Interviewer: What surface does this nanobody cover on its target, the DUF1573 domain-containing protein from Odoribacter?

Designer: A patch of strands and adjoining loops, mixing aromatic and polar side chains. Every structure and binding outcome here is computed rather than measured.

Interviewer: The target is: MYTLLIDELSSEYPATLETGKGRMNFKKTALDAGKLALNSEYEFNFEFENTGEEPVIITFVSSTCGCAKPEWSKKPILPHEKGVIKVRFHAEKYGNFVRSVFVQSTAQNFVEQLLLRGHVPFNHSNQ

The starting nanobody is: EVQLVESGGGLVQAGGSLRLSCAASGRILRINVMGWFRQAPGKERTFVARIEWESGITYYADSVKGRFTISRDNAKNTVYLQMNSLKPEDTAIYYCAALIQDSDGEFGLYWGQGTQVTVSS

Backbone model:
């Protein structure tokens, strides 16, 4: 029985969700984007499975900078169901980078930290 | 520079109570989530409880539900953990953790240095 009071989005969310027996299990918590072109847009996916016993709702996803914009489904992810955190990344600066993405959810996990790293080289062919 | 400082740990007999506090200070725009983890000797750090700051929604590990209560004081940027009916297996270092947006608008995950809780039988 996977019944949640999802419409309880106020500050008085029911106490019946206090344990959060869902569990987000990410396939990878760090992605290496490799070499990216300056001023280009990319999309990266952090895939996970709910390996817990209850549905998981992602409540908020944030990042360390505006250059990494997360997108996620607001629908419950049922036990053994898969989900994804999509990150649209704008490569603004040359050099190596590391960006963090923080995932809040109803799962037993506290806040999941995901890492997006990569490198924006100086264009060797620039003429 | 956001800092988390725990207090309230100590030695207590089984069946007793303790109240932990964790104060966030520094360049804080808003707190998203605060919570508690614990680590027993030789074991991995495990989740205890958290509170989503604006909504007040709370989550607890099964092992502490009904015995521990998490609460917050918005004005003091402080989270509390009231621990009742303590058992020897609650013995651990208790760590405060928080997801905080700093004054520059950047999100970060912060940890305190921990406070020892020892429950004697």
């Amino acid at each position: 029985m996977y019944t949640l009071l999802i419409d309880e989005l106020s500050s008085e969310y029911p106490a019946t969700l206090e344990t959060g027996k869902g569990r987000m299990n990410f396939k990878k918590t760090a992605l290496d984007a490799g070499k990216l072109a300056l001023n280009s847009e990319y999309e990266f996916n952090f895939e996970f499975e709910n390996t817990g016993e209850e549905p998981v709702i992602i409540t908020f996803v944030s990042s360390t900078c505006g250059c990494a914009k997360p997108e996620w489904s607001k629908k419950p992810i049922l036990p053994h169901e898969k989900g994804v955190i999509k990150v649209r990344f704008h490569a603004e600066k040359y050099g190596n980078f590391v960006r963090s993405v923080f995932v809040q959810s109803t799962a037993q996990n506290f806040v999941e930290q995901l890492l997006l790293r990569g490198h924006v080289p100086f264009n060797h062919s620039n003429q | 520079e956001v800092q988390l400082v725990e207090s309230g740990g100590g030695l207590v007999q089984a069946g007793g109570s303790l109240r932990l506090s964790c104060a966030a200070s520094g360049r804080i725009l808003r707190i998203n989530v605060m919570g508690w983890f614990r680590q027993a000797p030789g074991k991995e750090r495990t989740f205890v409880a958290r509170i989503e700051w604006e909504s007040g929604i709370t989550y607890y590990a099964d092992s502490v539900k009904g015995r521990f209560t998490i609460s917050r004081d918005n004005a003091k940027n402080t989270v509390y953990l009231q621990m009742n009916s303590l058992k020897p297996e609650d013995t651990a270092i208790y760590y405060c953790a928080a997801l905080i947006q700093d004054s520059d608008g950047e999100f970060g995950l912060y940890w305190g240095q921990g406070t020892q809780v020892t429950v004697s039988s």

Numbering is sequential along each chain. In CDR3, binder Leu99 rests against target Phe102, Gln104 and Val111. Could L99A weaken the interaction?

Designer: Yes, the prediction is far weaker, so Leu99 stays. No reliable binding arrangement emerges. Alanine is probably too short to fill that largely hydrophobic space.

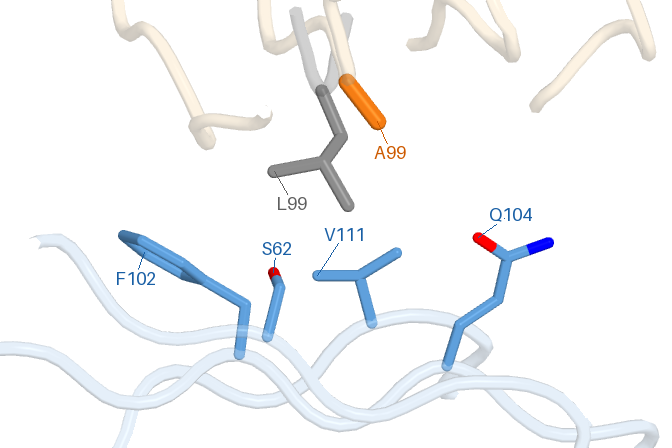
L99A near target Phe102, Gln104 and Val111, with the old side chain gray, the new one orange and target residues blue. Here and below, any dashes link polar atoms that lie close in one sampled model; the description keeps to bonds found in a majority of the models.

Interviewer: Binder Phe107, also in CDR3, lies against target Phe60, Ser62 and Phe102. Is the binder worse after F107L?

Designer: Yes, it is predicted to bind far worse than the running best, with no dependable placement. Leucine seemingly cannot replace the flat ring's fit, so hydrophobicity alone is insufficient here.

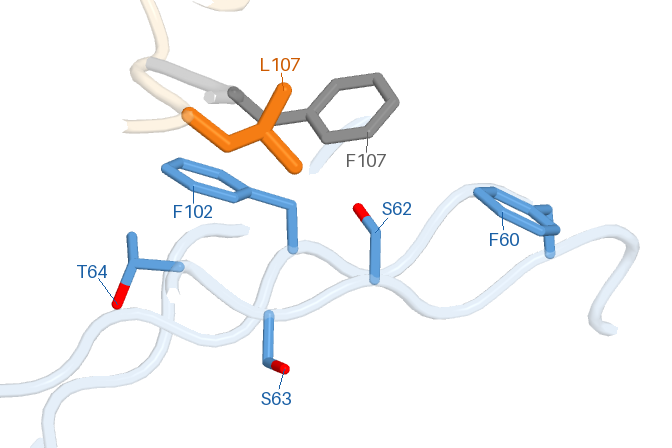
F107L near target Phe60, Ser62 and Phe102.

Interviewer: Next come E52S and I57M in CDR2, with L109V in CDR3. Glu52 grazes target Thr59, Gln104 and Ser105, Ile57 has no consistent partner, and Leu109 meets target Phe102 and Phe110. Enhancing or reducing?

Designer: Expected to be strongly affinity-reducing, and the model cannot settle on a complex. Valine may fall short of those rings, but no mutation is tested alone.

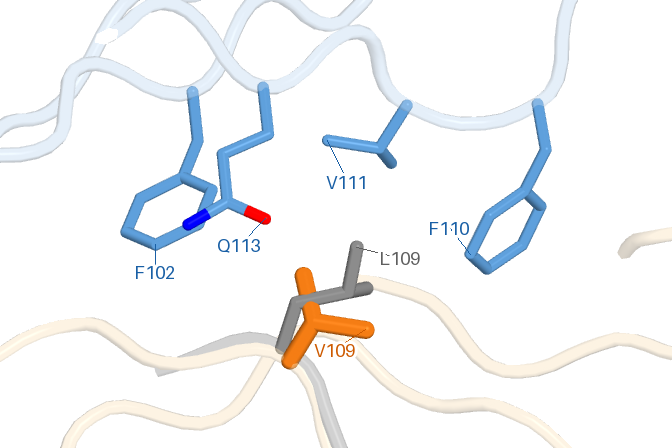
L109V overlaid on the earlier pose, near target Phe102 and Phe110.

Interviewer: Could V33Y, R50Y and G108A weaken binding? In CDR1, Val33 contacts target Gln104 and Phe110. In CDR2, Arg50 lies against Phe110 and hydrogen-bonds to the target backbone at Ser105, Ala107 and Asn109. Gly108 in CDR3 brushes Phe102.

Designer: Yes, predicted binding falls sharply, leaving no trustworthy arrangement. Tyrosine cannot reproduce arginine's spread of hydrogen bonds, and the added bulk may crowd the site, though the causes are entangled.

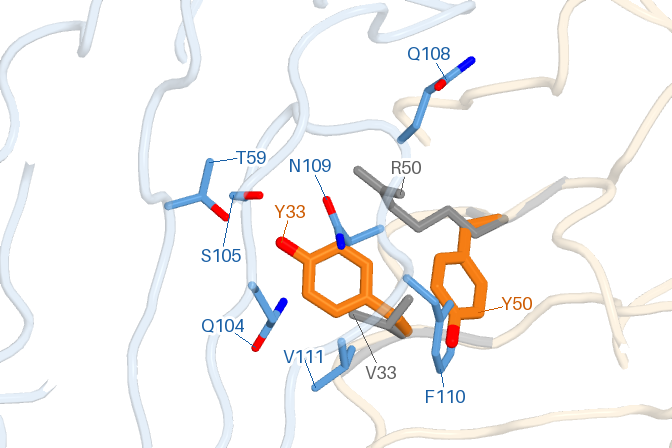
R50Y and V33Y overlaid on the earlier pose, near target Gln104, Ser105 and Phe110.

Interviewer: Is the binder worse with E52S and S55L? Glu52 has those light contacts, and Ser55, also in CDR2, has no lasting ones.

Designer: Yes, far worse in the prediction, without a credible placement. The old contacts hardly explain it. Both variants containing E52S fare badly, which casts suspicion without isolating it.

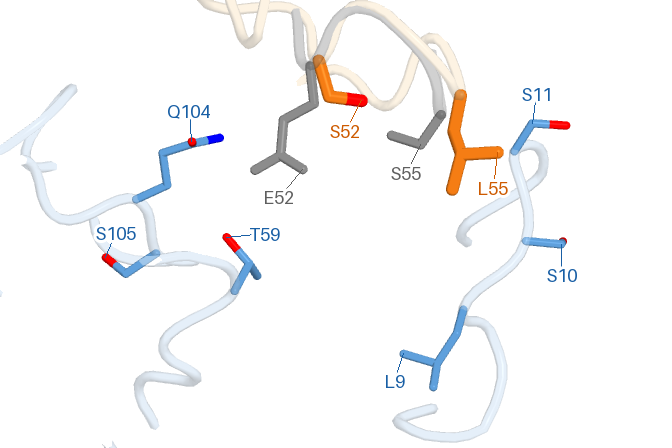
S55L and E52S overlaid on the earlier pose, near target Leu9, Thr59 and Gln104.

Interviewer: N32V changes a CDR1 residue that hydrogen-bonds to target Gln104, while E52P and S55F revisit those CDR2 positions. Enhancing or reducing?

Designer: Expected to be reducing, so the starting design remains the running best. The nanobody shifts. Its Val32 and Arg30 meet target Phe60, and its Tyr59 trades target Thr106 for Gly20 and Gln108. Pro52 and Phe55 only skim the surface. Losing the hydrogen bond and Leu99's contact with Gln104 may outweigh the gains.

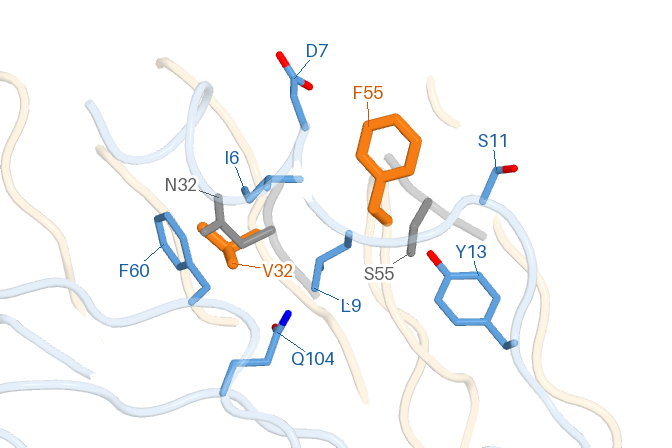
S55F and N32V near target Tyr13, Phe60 and Gln104.

Interviewer: Could L29F, E106T and F107S weaken the interaction? Leu29 in CDR1 has no regular partner, Glu106 in CDR3 grazes target Thr64, and Phe107 still meets Phe60, Ser62 and Phe102.

Designer: Unlikely; they are predicted to strengthen it, making this variant the running best. Binder Ser107 hydrogen-bonds to target Ser62, forms a backbone-to-backbone hydrogen bond with Ser63 and still contacts Phe102. Binder Thr106 settles against target Thr64 and Cys65, while Phe29 stays unengaged. Smaller side chains plausibly let CDR3 approach the target strand, although credit belongs to the combination.

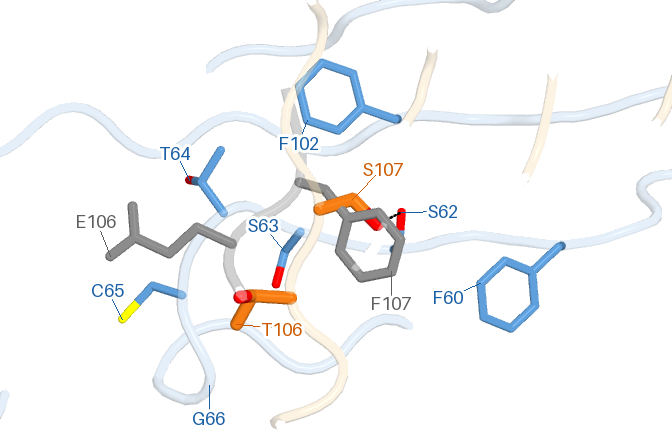
F107S and E106T near target Ser62, Ser63, Thr64 and Cys65.

Interviewer: Binder Ser107 now bonds to target Ser62 and Ser63. Is the binder worse after S107P?

Designer: Yes, it is modelled to bind worse, so serine stays. Proline touches target Ser62, Ser63, Thr64 and Phe102, but the hydrogen bonds vanish and binder Thr106 loses Cys65. Having neither a hydroxyl nor a backbone NH probably costs it.

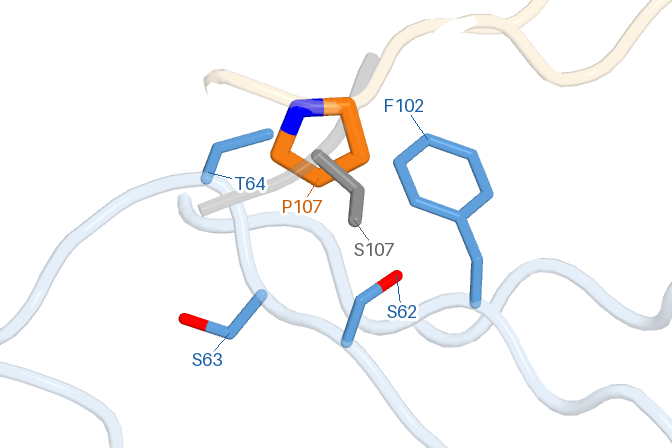
S107P near target Ser62, Ser63, Thr64 and Phe102.

Interviewer: What about N32R with I57W? Asn32 touches and hydrogen-bonds to target Gln104, and Ile57 remains unengaged. Enhancing or reducing?

Designer: Expected to be enhancing, and both carry forward. Arg32 keeps a hydrogen bond to Gln104 and also reaches target Phe60, whereas Trp57 just brushes target Leu17. Arginine's long stem and polar tip may suit this mixed surface, but the pair shares the credit.

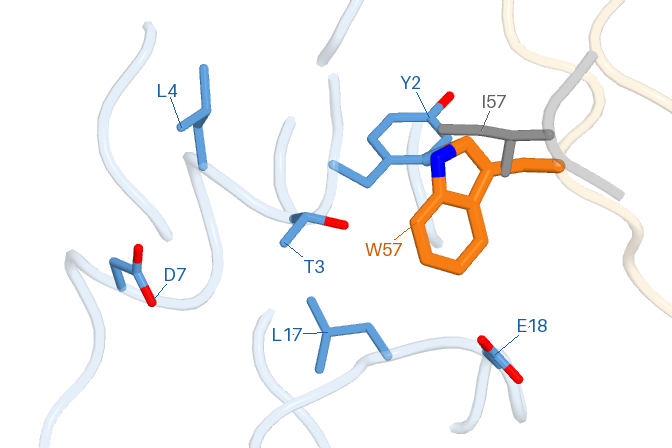
I57W near target Tyr2, Leu17 and Glu18.

Interviewer: Binder Arg50 now bonds to the target backbone at Ser105 and from Ala107 through Phe110, whose ring it also touches. Could R50M weaken binding?

Designer: Yes, the predicted loss is large, and no convincing complex forms. Methionine offers length without side-chain hydrogen-bond donors, suggesting that the loop needs arginine's guanidinium group.

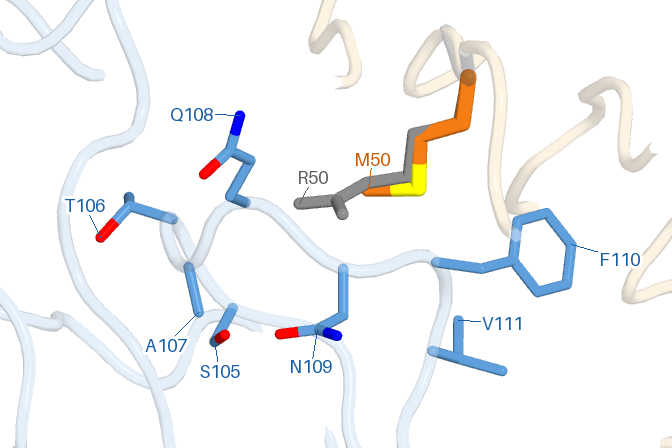
R50M overlaid on the earlier pose, near target Ser105, Ala107, Asn109 and Phe110.

Interviewer: W57I and S107F restore starting residues, replacing the light touch on target Leu17 and the serine bonded to Ser62 and Ser63. Is the binder worse?

Designer: Yes, it is computed to bind far worse than the running best, with its placement uncertain. Losing serine's bonds is a plausible cause. The starting design accommodates both residues, so their neighbors probably matter too.

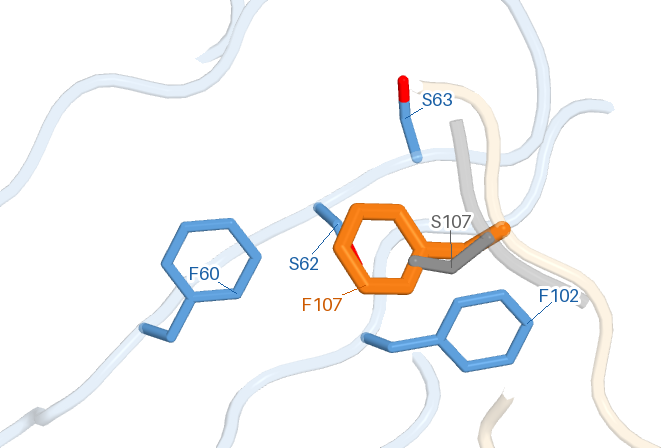
S107F overlaid on the earlier pose, near target Phe60, Ser62 and Phe102.

Interviewer: S107K alone replaces that same serine beside target Ser62, Ser63 and Phe102. Enhancing or reducing?

Designer: Expected to be strongly reducing, with no reliable fit. A long, charged side chain probably cannot sit where serine holds the backbones close.

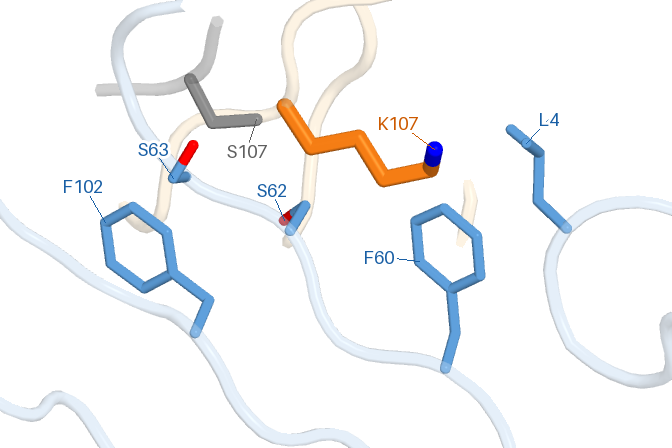
S107K near target Phe60, Ser62, Ser63 and Phe102.

Interviewer: Binder Arg32 lies against target Phe60 and bonds to Gln104. Could R32G weaken the interaction?

Designer: Yes, greatly, by prediction, so arginine stays. Glycine retains only a faint contact with Gln104. The missing side chain is the likely reason, perhaps along with a floppier CDR1.

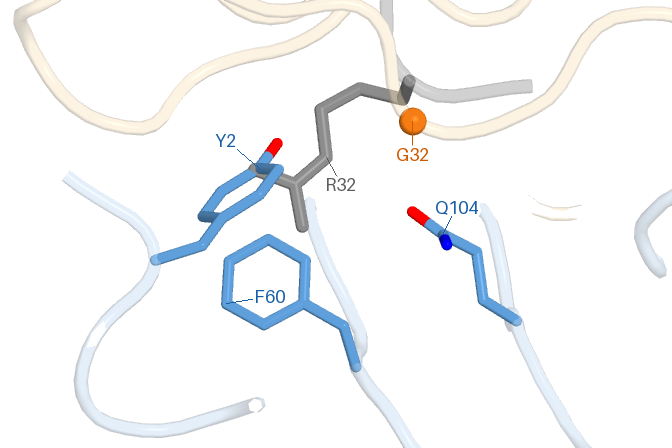
R32G near target Tyr2, Phe60 and Gln104.

Interviewer: Binder Tyr59 in CDR2 rests against target Gly20 and Thr106. Is the binder worse after Y59S?

Designer: No, it is predicted to bind better and becomes the running best. Serine only skims target Gly20, Ala107, Gln108 and Asn109. However, binder Trp57 now meets target Thr106, and binder Glu52 switches its hydrogen bond from target Gln104 to Thr59. Removing the ring may let CDR2 seat more comfortably.

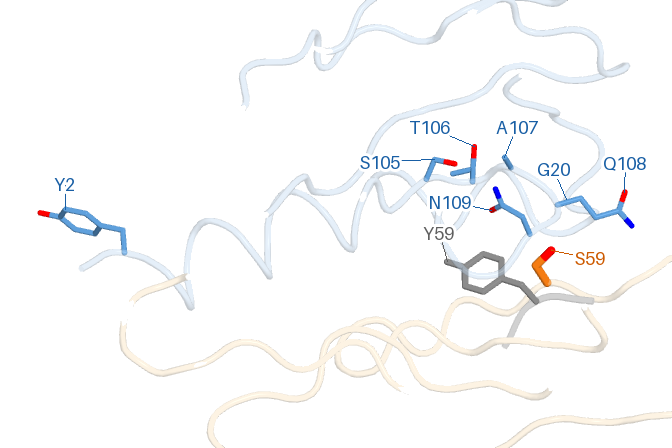
Y59S near target Gly20, Thr106 and Gln108.

Interviewer: Consider M34Y, S59L and S107W. Met34 in CDR1 grazes target Phe110, Ser59 has those light contacts, and Ser107 bonds to target Ser62 and Ser63. Enhancing or reducing?

Designer: Expected to be strongly reducing, so none is kept. Tyr34 still only grazes Phe110, Leu59 meets target Thr19 and Gly20, and Trp107 contacts Phe60 and Ser62 without serine's bonds. Binder Glu52 regains its bond to Gln104, but binder Val33 loses target Val111, and framework Phe47 loses target Asn109 and Phe110. The combined bulk probably disturbs the fit.

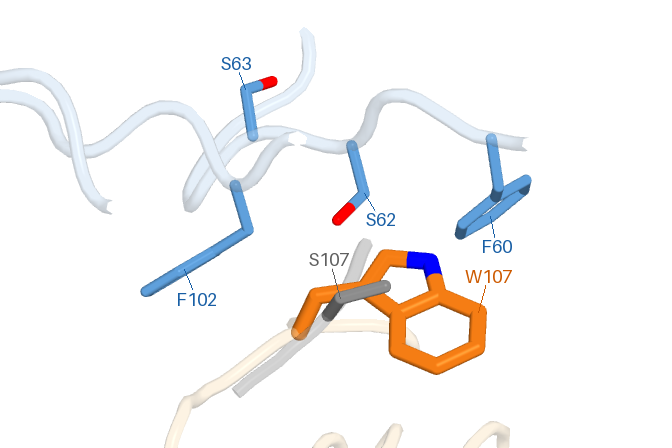
S107W near target Phe60, Ser62, Ser63 and Phe102.

Interviewer: Which design is best overall?

Designer: The one carrying L29F, N32R, I57W, Y59S, E106T and F107S. Its interface is confidently modelled, and its predicted binding is far better than the start's.

Its sequence is: EVQLVESGGGLVQAGGSLRLSCAASGRIFRIRVMGWFRQAPGKERTFVARIEWESGWTSYADSVKGRFTISRDNAKNTVYLQMNSLKPEDTAIYYCAALIQDSDGTSGLYWGQGTQVTVSS

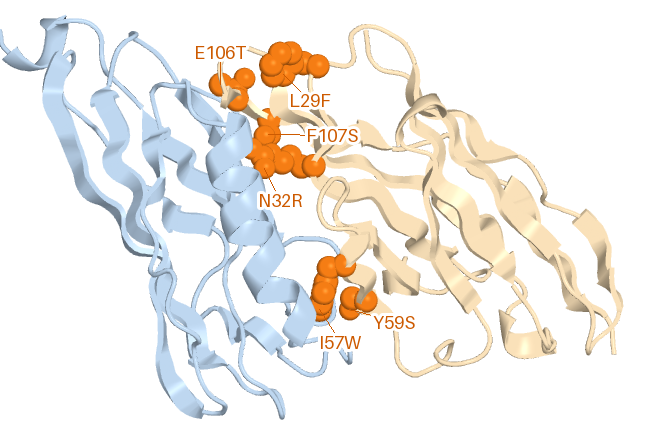
The final complex, with the target pale blue, the binder pale orange and side chains differing from the start as orange spheres.

Interviewer: What does this target want from a binder?

Designer: The predictions favor hydrophobic cover for target Phe102 and Phe110. Binder Leu99 and Leu109 meet the former, while Val33, Phe37, Phe47, Ala97 and Leu109 surround the latter, though only Leu99 is tested alone.

They also favor precise polar contacts: binder Arg50 bonding to the target loop's backbone, and a small serine at binder 107 pairing with target Ser62 and Ser63, with threonine at 106 beside it. Binder 32 suits arginine, spanning target Phe60 and Gln104. Binder 59 suits serine, with Trp57 and Glu52 making the nearby contacts.

They argue against shortening Leu99, stripping the side chain from 32, removing Arg50's donors, or replacing Ser107 with proline or something bulky.